# A nanobody against Nonlabens thymidylate synthase

The surface covered by this nanobody centred on a short, hydrophobic strand, with a polar loop leading into it and helices on either side. It belonged to thymidylate synthase from Nonlabens, and the sequence used may represent one domain of that protein.

Target sequence: MLSITYYDLSYVELFVFPKYMIAQVKNGTILEPENNDELNKIAQRHFAGKNFVYISNRVFEYNVSPMTYIETSKISNLKGMVIVTNTEIGKKTAIFESKFYSKDFMVVSTVEDAINWAVHLLEKFE

Starting nanobody: QLQLVESGGGLVQAGGSLRLSCTASGFTAVMGWFRQGPGKEREFVASIVVPDGSTYYADSVKGRFTISRDNAKNTLYLQMNSLKSEDTAVYYCAADNSLVDAKSPDPVKYDYWGKGTRVTVSS

This is the structural model for those sequences.
């Protein structure tokens, strides 16, 4: 069984896998730059020197500051982001948000598809 | 590793129709068609944003060509109607795995390319 590290923070649940992390932001959260700083520290702990993908499983609505995506684009070993949403509004929102991110970005409807996309993306950086 | 395989090219009379197909072997965020006529640079024809189905067309083909996609089969189509001799070209299927710059008509946006399928429109 692969090692999975779990974090239950006040605003998000994180599931850290060897090559990707899956975040489930809690209901009603407005993500601030301080929240992103904490997520980046966790990612550094687990992924220092290794390429990874961040997967956002949007089970609840929440807001993301455009500046958060701009700052996240600066993380050199984060190779891409995937948004998991199965609503038409969620898809359009995520596609709009992708304009603020400068690396690879994808929107899918299932976690399985997000994981598959992440694995394929990381093969480009072997 | 993503492979794109085109089909459907051929010889057709001006005013006629053809339908091109392109099957992708993996995930795509944006798919499109480009074409290269004799002695010309590769030019944008049409594209589709896979998650929401938004489409974009070069002005020269608007109203005559329709891009569409079968999500279950991961297959891209180009329906070409009212064909003109200037539509004669090798048509390339292209894809990219990122939504960043999804509307771009620039070939540099696209990481993956098919081998092309030839369309010849006789006058």
């Amino acid at each position: 069984m692969l090692s999975i590290t779990y974090y239950d923070l006040s605003y998000v649940e994180l599931f850290v896998f060897p090559k990707y992390m899956i975040a489930q932001v809690k209901n009603g959260t407005i993500l601030e730059p301080e929240n992103n700083d904490e997520l980046n520290k966790i990612a550094q702990r687990h992924f220092a020197g290794k390429n990874f993908v961040y997967i956002s499983n949007r089970v609840f609505e929440y807001n993301v500051s455009p500046m958060t995506y701009i700052e996240t684009s600066k993380i050199s070993n984060l190779k891409g982001m995937v948004i998991v949403t199965n609503t038409e509004i969620g898809k359009k929102t995520a596609i709009f948000e992708s304009k603020f991110y400068s690396k690879d970005f994808m929107v899918v409807s299932t976690v399985e598809d997000a994981i598959n996309w992440a694995v394929h993306l990381l093969e480009k950086f072997e | 590793q993503l492979q794109l395989v085109e089909s459907g090219g051929g010889l057709v009379q001006a005013g006629g129709s053809l339908r091109l197909s392109c099957t992708a072997s993996g995930f795509t965020a944006v798919m499109g068609w480009f074409r290269q006529g004799p002695g010309k640079e590769r030019e944008f024809v049409a594209s589709i944003v896979v998650p929401d189905g938004s489409t974009y067309y070069a002005d020269s083909v608007k109203g005559r060509f329709t891009i569409s996609r079968d999500n279950a089969k991961n297959t891209l189509y180009l329906q070409m109607n009212s064909l003109k001799s200037e539509d004669t070209a090798v048509y390339y299927c292209a894809a990219d795995n990122s939504l960043v710059d999804a509307k771009s008509p620039d070939p540099v946006k696209y990481d993956y390319w098919g081998k092309g399928t030839r369309v010849t429109v006789s006058s």

Residues are numbered sequentially along each chain, without an antibody numbering scheme. All structures and effects on binding described here came from computation, and none from experiment.

At the start, the binder's third complementarity-determining loop (CDR3) placed L99 against the target strand, F105 to V107, and N97 beside target W117 in one helix. In CDR2, binder P51 and D52 met target V107 and I95, the latter in the other helix. CDR1 rested A29 on target M106, and F27 on target D113 and N116. Each variant was made from, and compared with, the best design so far.

## The polar loop and the flanking helices

V100K, in CDR3, was predicted to strengthen binding greatly. The valine had only grazed the target around its polar loop, whereas the lysine lay against target S102 and K103. Binder S98 also gained a hydrogen bond to target D104. A long, positive side chain probably suited this spot by reaching the loop and complementing the nearby acid. The mutation was kept.

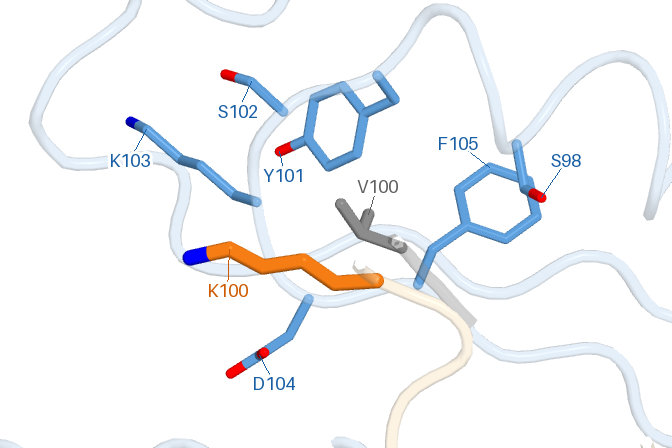
V100K beside target S98, Y101, S102, K103, D104 and F105, with the old side chain in gray, the new one in orange and target residues in blue. The close-ups each come from a single predicted structure, whose polar contacts are dashed; a bond that most other predictions lack is treated as absent in the text.

With V49L, in CDR2, the design ranked better. Leucine settled against target I95, which valine had scarcely reached, so one extra carbon seems to have closed a gap between hydrophobic side chains. L49 was carried forward.

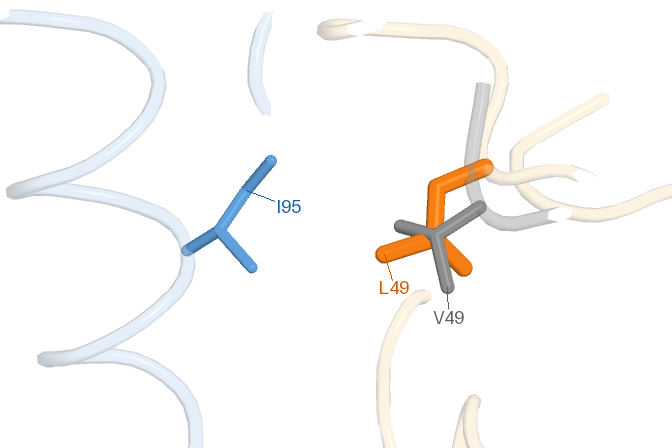
V49L next to target I95.

T28M+N97D+K103V was predicted to improve binding. Binder D97 preserved the backbone hydrogen bond to target W117 and the hydrogen bond to H120, while adding packing against H120 and a salt bridge with K124. Replacing binder K103 removed a positive charge near target K99, though the valine found no lasting contact. In CDR1, residue 28 only brushed target M106 before and after. Either charge change could have helped, but their effects were not separated. All three mutations were retained.

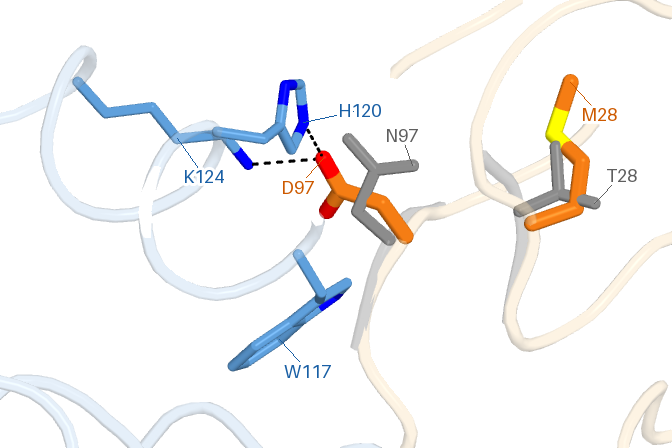
N97D and T28M, shown with target W117, H120 and K124.

## The start of the strand and the CDR2 side

The CDR3 variant S98H ranked far worse and was dropped. The binder's serine had hydrogen-bonded to target D104 and the backbone of F105. Histidine still touched D104 but made neither bond, and binder K100 lost its contact with target K103. The ring was probably too large for a site that accommodated a small hydroxyl.

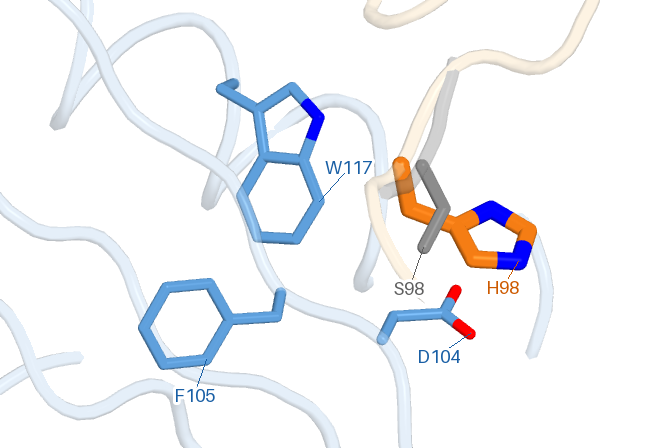
Binder S98H with target D104, F105 and W117.

D52Q was predicted to impair binding severely. This CDR2 aspartate had formed a salt bridge with target K92 while leaning on I95. The variant could not be placed reliably on the target, so its contacts were unknown, but losing the charge pair is a plausible cause. D52 stayed.

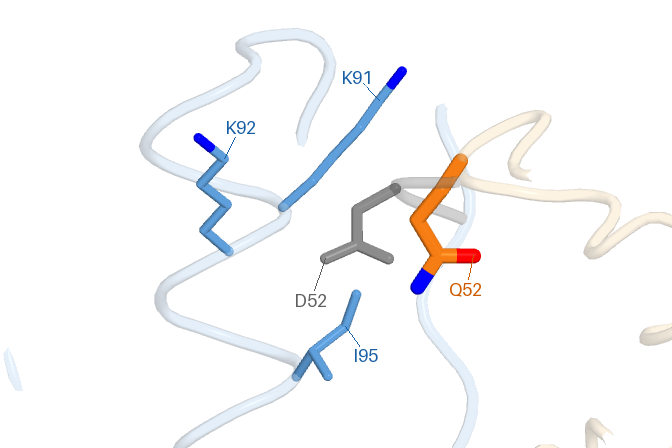
D52Q near target K91, K92 and I95.

Further along CDR2, S54Y was predicted to weaken binding and was not kept. Serine had made glancing contact with target K92, and tyrosine found no steady partner, while binder F27 gained a contact with target D113. These small shifts did not explain the result.

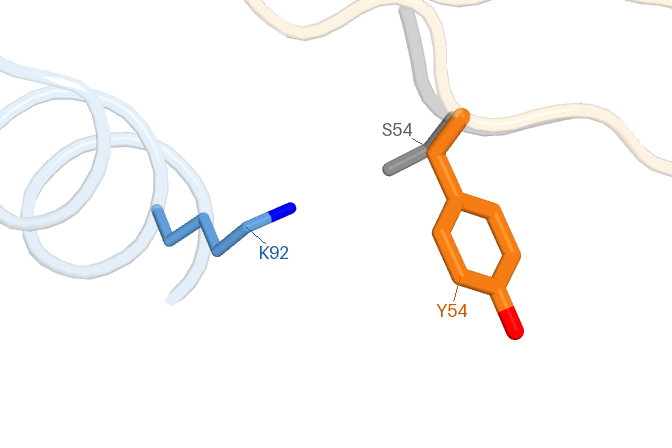
S54Y beside target K92.

## Across both helices

F27N+D52W+Y112S, with one mutation in each CDR, ranked far worse. In the best design so far, binder F27 lay against target W117, D52 paired with target K92, and Y112 skimmed target H120 and K124. The variant had no dependable bound arrangement and was discarded. Removing an aromatic contact and a salt bridge could both have mattered.

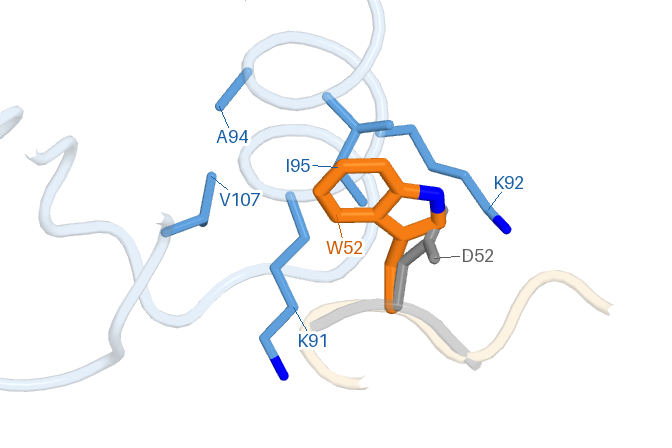
D52W, overlaid on the earlier design's pose, with target K91, K92, A94, I95 and V107.

The variant P51A+D97T+K100Q was predicted to bind far worse and was set aside. It replaced the proline that touched target I95 and V107, the acid paired with target K124, and the lysine along the polar loop. Its position on the target was uncertain, and no single mutation could be blamed.

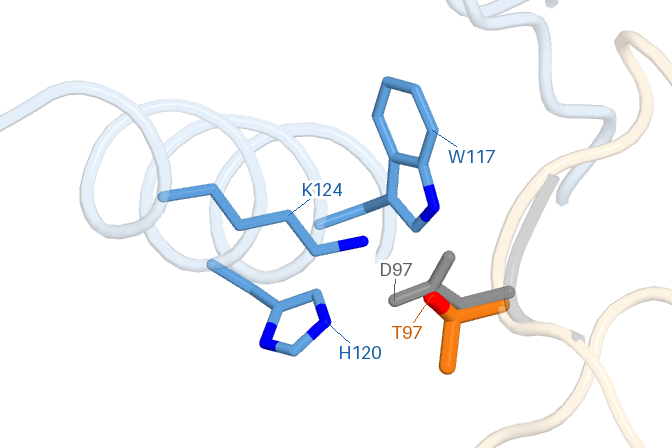
D97T, overlaid on the earlier design's pose, with target W117, H120 and K124.

## Around target D104 and I95

Binder S98R ranked far worse, so serine remained. Arginine formed a salt bridge with target D104, but gave up both of serine's hydrogen bonds and brought positive charge near target K124. Binder K100 also came away from target K103. The new charge pair apparently could not repay these losses.

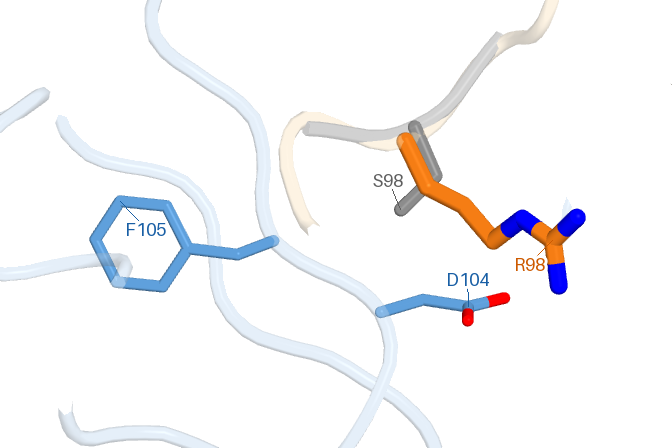
Binder S98R with target D104 and F105.

L49H was predicted to weaken binding sharply and was not adopted. Histidine touched target I95 as leucine had, yet binder D52 lost its salt bridge with target K92, and binder K100 its contact with target S102. A polar ring may have fitted this hydrophobic spot poorly enough to shift the binder.

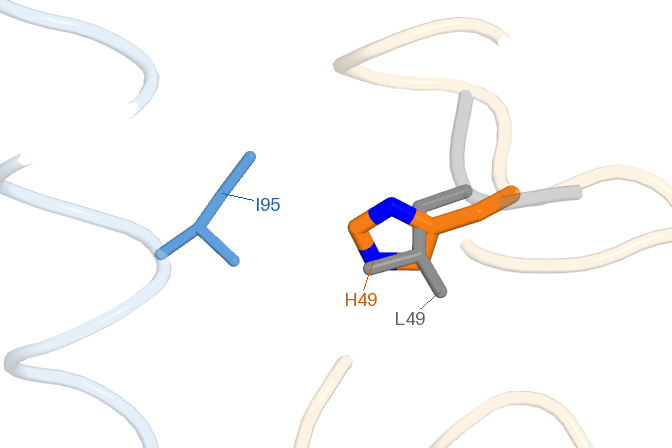
L49H next to target I95.

With S98D, the nanobody was predicted to bind far worse. Aspartate stayed against target D104, putting two negative charges together where serine had made its hydrogen bonds. Binder F27 also lost contact with target W117. Repulsion probably added to the cost of the missing bonds, and the variant was dropped.

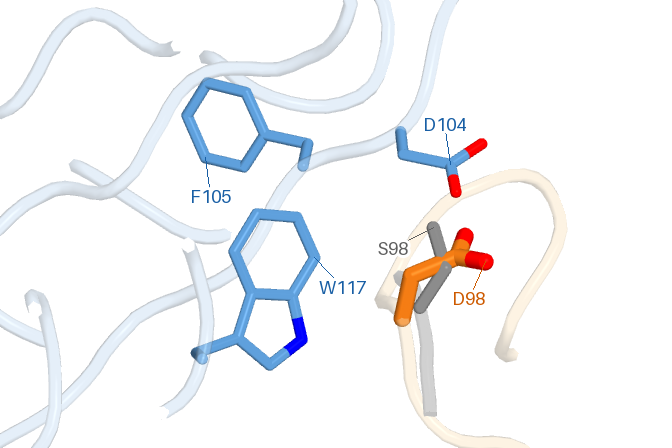
Binder S98D with target D104, F105 and W117.

## The helix carrying target W117, H120 and K124

P51V+D97T+A102P ranked far worse and went no further. Valine kept proline's contacts with target I95 and V107 and added K91. Threonine held the backbone bond to target W117, but lost the H120 contacts and made a hydrogen bond to K124 in place of the salt bridge. Binder residue 102 had no steady contact in either form, and binder F27 left target W117. The changes along this helix may have contributed, as may moving proline's backbone constraint from CDR2 to CDR3.

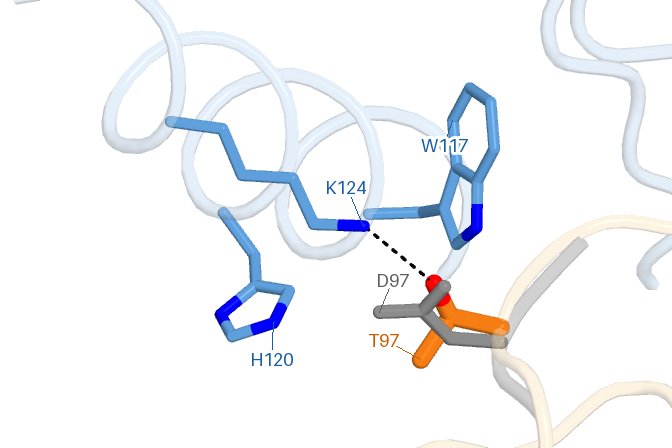
D97T facing target W117, H120 and K124.

P51D+D97Y+D111E was predicted to impair binding greatly, and no reliable complex emerged. It put a charge where proline had met hydrophobic target residues, and a bulky neutral ring where aspartate had paired with target K124. Binder D111 had been only marginally in touch with that lysine. The first two mutations looked more disruptive, although neither was tested alone, and none was kept.

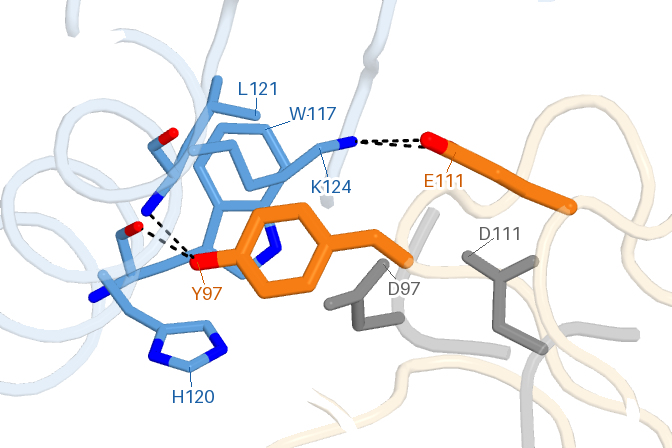
D97Y and D111E with target W117, H120, L121 and K124.

## Along CDR3

L99Y ranked far worse and was discarded. The binder's leucine had made a backbone-to-backbone hydrogen bond with target F105 and nestled against F105, M106 and V107. The variant had no trustworthy placement. Tyrosine's larger ring and polar tip may have prevented that close approach to the strand.

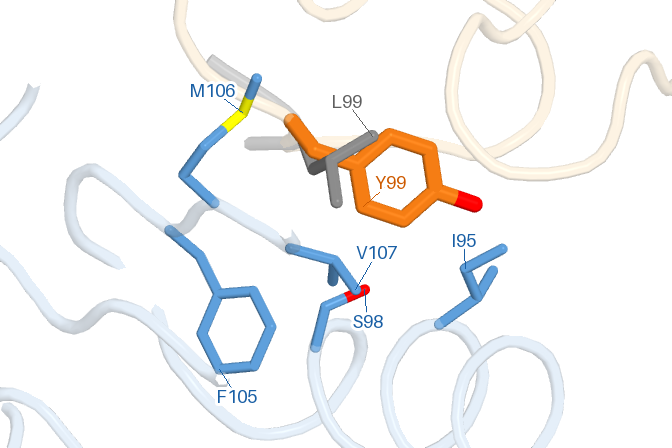
L99Y among target I95, S98, F105, M106 and V107.

Binder S98I was predicted to weaken binding greatly, leaving serine in place. The bound arrangement was uncertain, but isoleucine has no hydroxyl to offer target D104 or the F105 backbone. Like histidine, arginine and aspartate, it is also larger than serine, suggesting that both size and hydrogen bonding mattered.

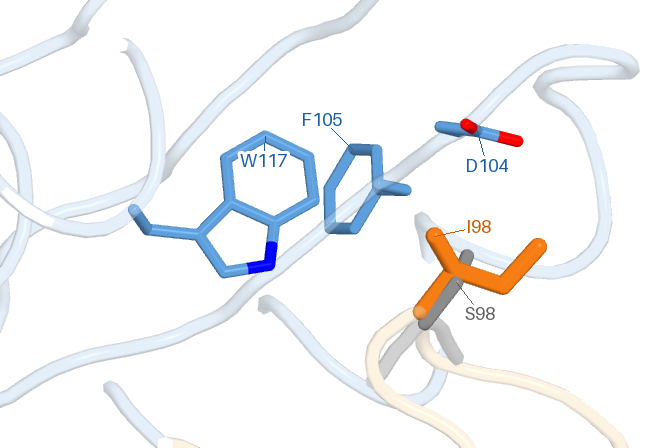
Binder S98I with target D104, F105 and W117.

On its own, D97T ranked worse and was not retained. Only the backbone bond to target W117 survived: the H120 contacts and K124 salt bridge disappeared, as did the bond from binder S98 to target D104. This supported a role for the aspartate side chain. The penalty was smaller than in either triple variant containing D97T, implying that the accompanying mutations had costs too.

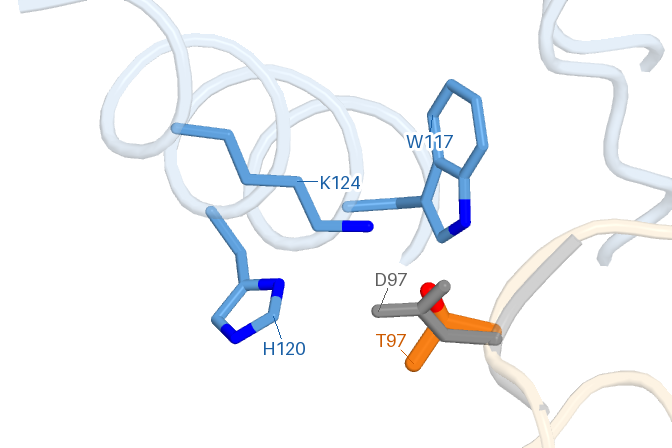
D97T beside target W117, H120 and K124.

The K100E variant was predicted to bind far worse, and lysine stayed. Glutamate lost the packing against target S102 and K103 and placed a negative charge near D104. Together with V100K, this suggested that the loop favored positive charge as well as reach.

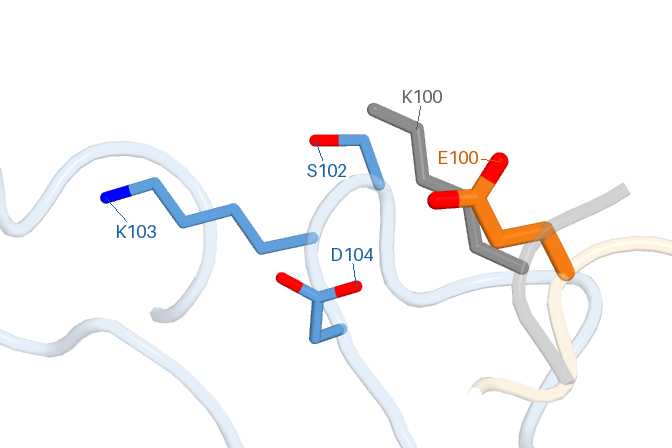
K100E with target S102, K103 and D104.

## The whole interface

The best design overall carried T28M+V49L+N97D+V100K+K103V. It ranked far better than the start, and its interface was modelled with confidence.

Final nanobody: QLQLVESGGGLVQAGGSLRLSCTASGFMAVMGWFRQGPGKEREFVASILVPDGSTYYADSVKGRFTISRDNAKNTLYLQMNSLKSEDTAVYYCAADDSLKDAVSPDPVKYDYWGKGTRVTVSS

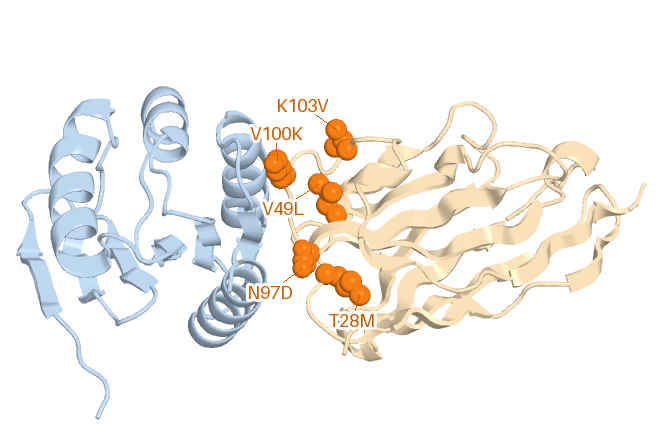
The final complex, with the target in pale blue, the binder in pale orange and side chains that differ from the start as orange spheres.

The predictions favored a binder built around four consecutive CDR3 residues: aspartate at 97 for target H120 and K124, a small hydrogen-bonding serine at 98 for target D104 and F105, leucine at 99 against the strand, and lysine at 100 along the polar loop. In CDR2, they favored leucine at 49 against target I95 and aspartate at 52 opposite target K92. Binder F27, A29 and P51 supplied further hydrophobic contacts, though none was varied alone. The predictions argued against acids near target D104, larger residues at binder positions 98 and 99, a polar ring at 49, tyrosine at 54, and removing the negative charge at 52 or 97.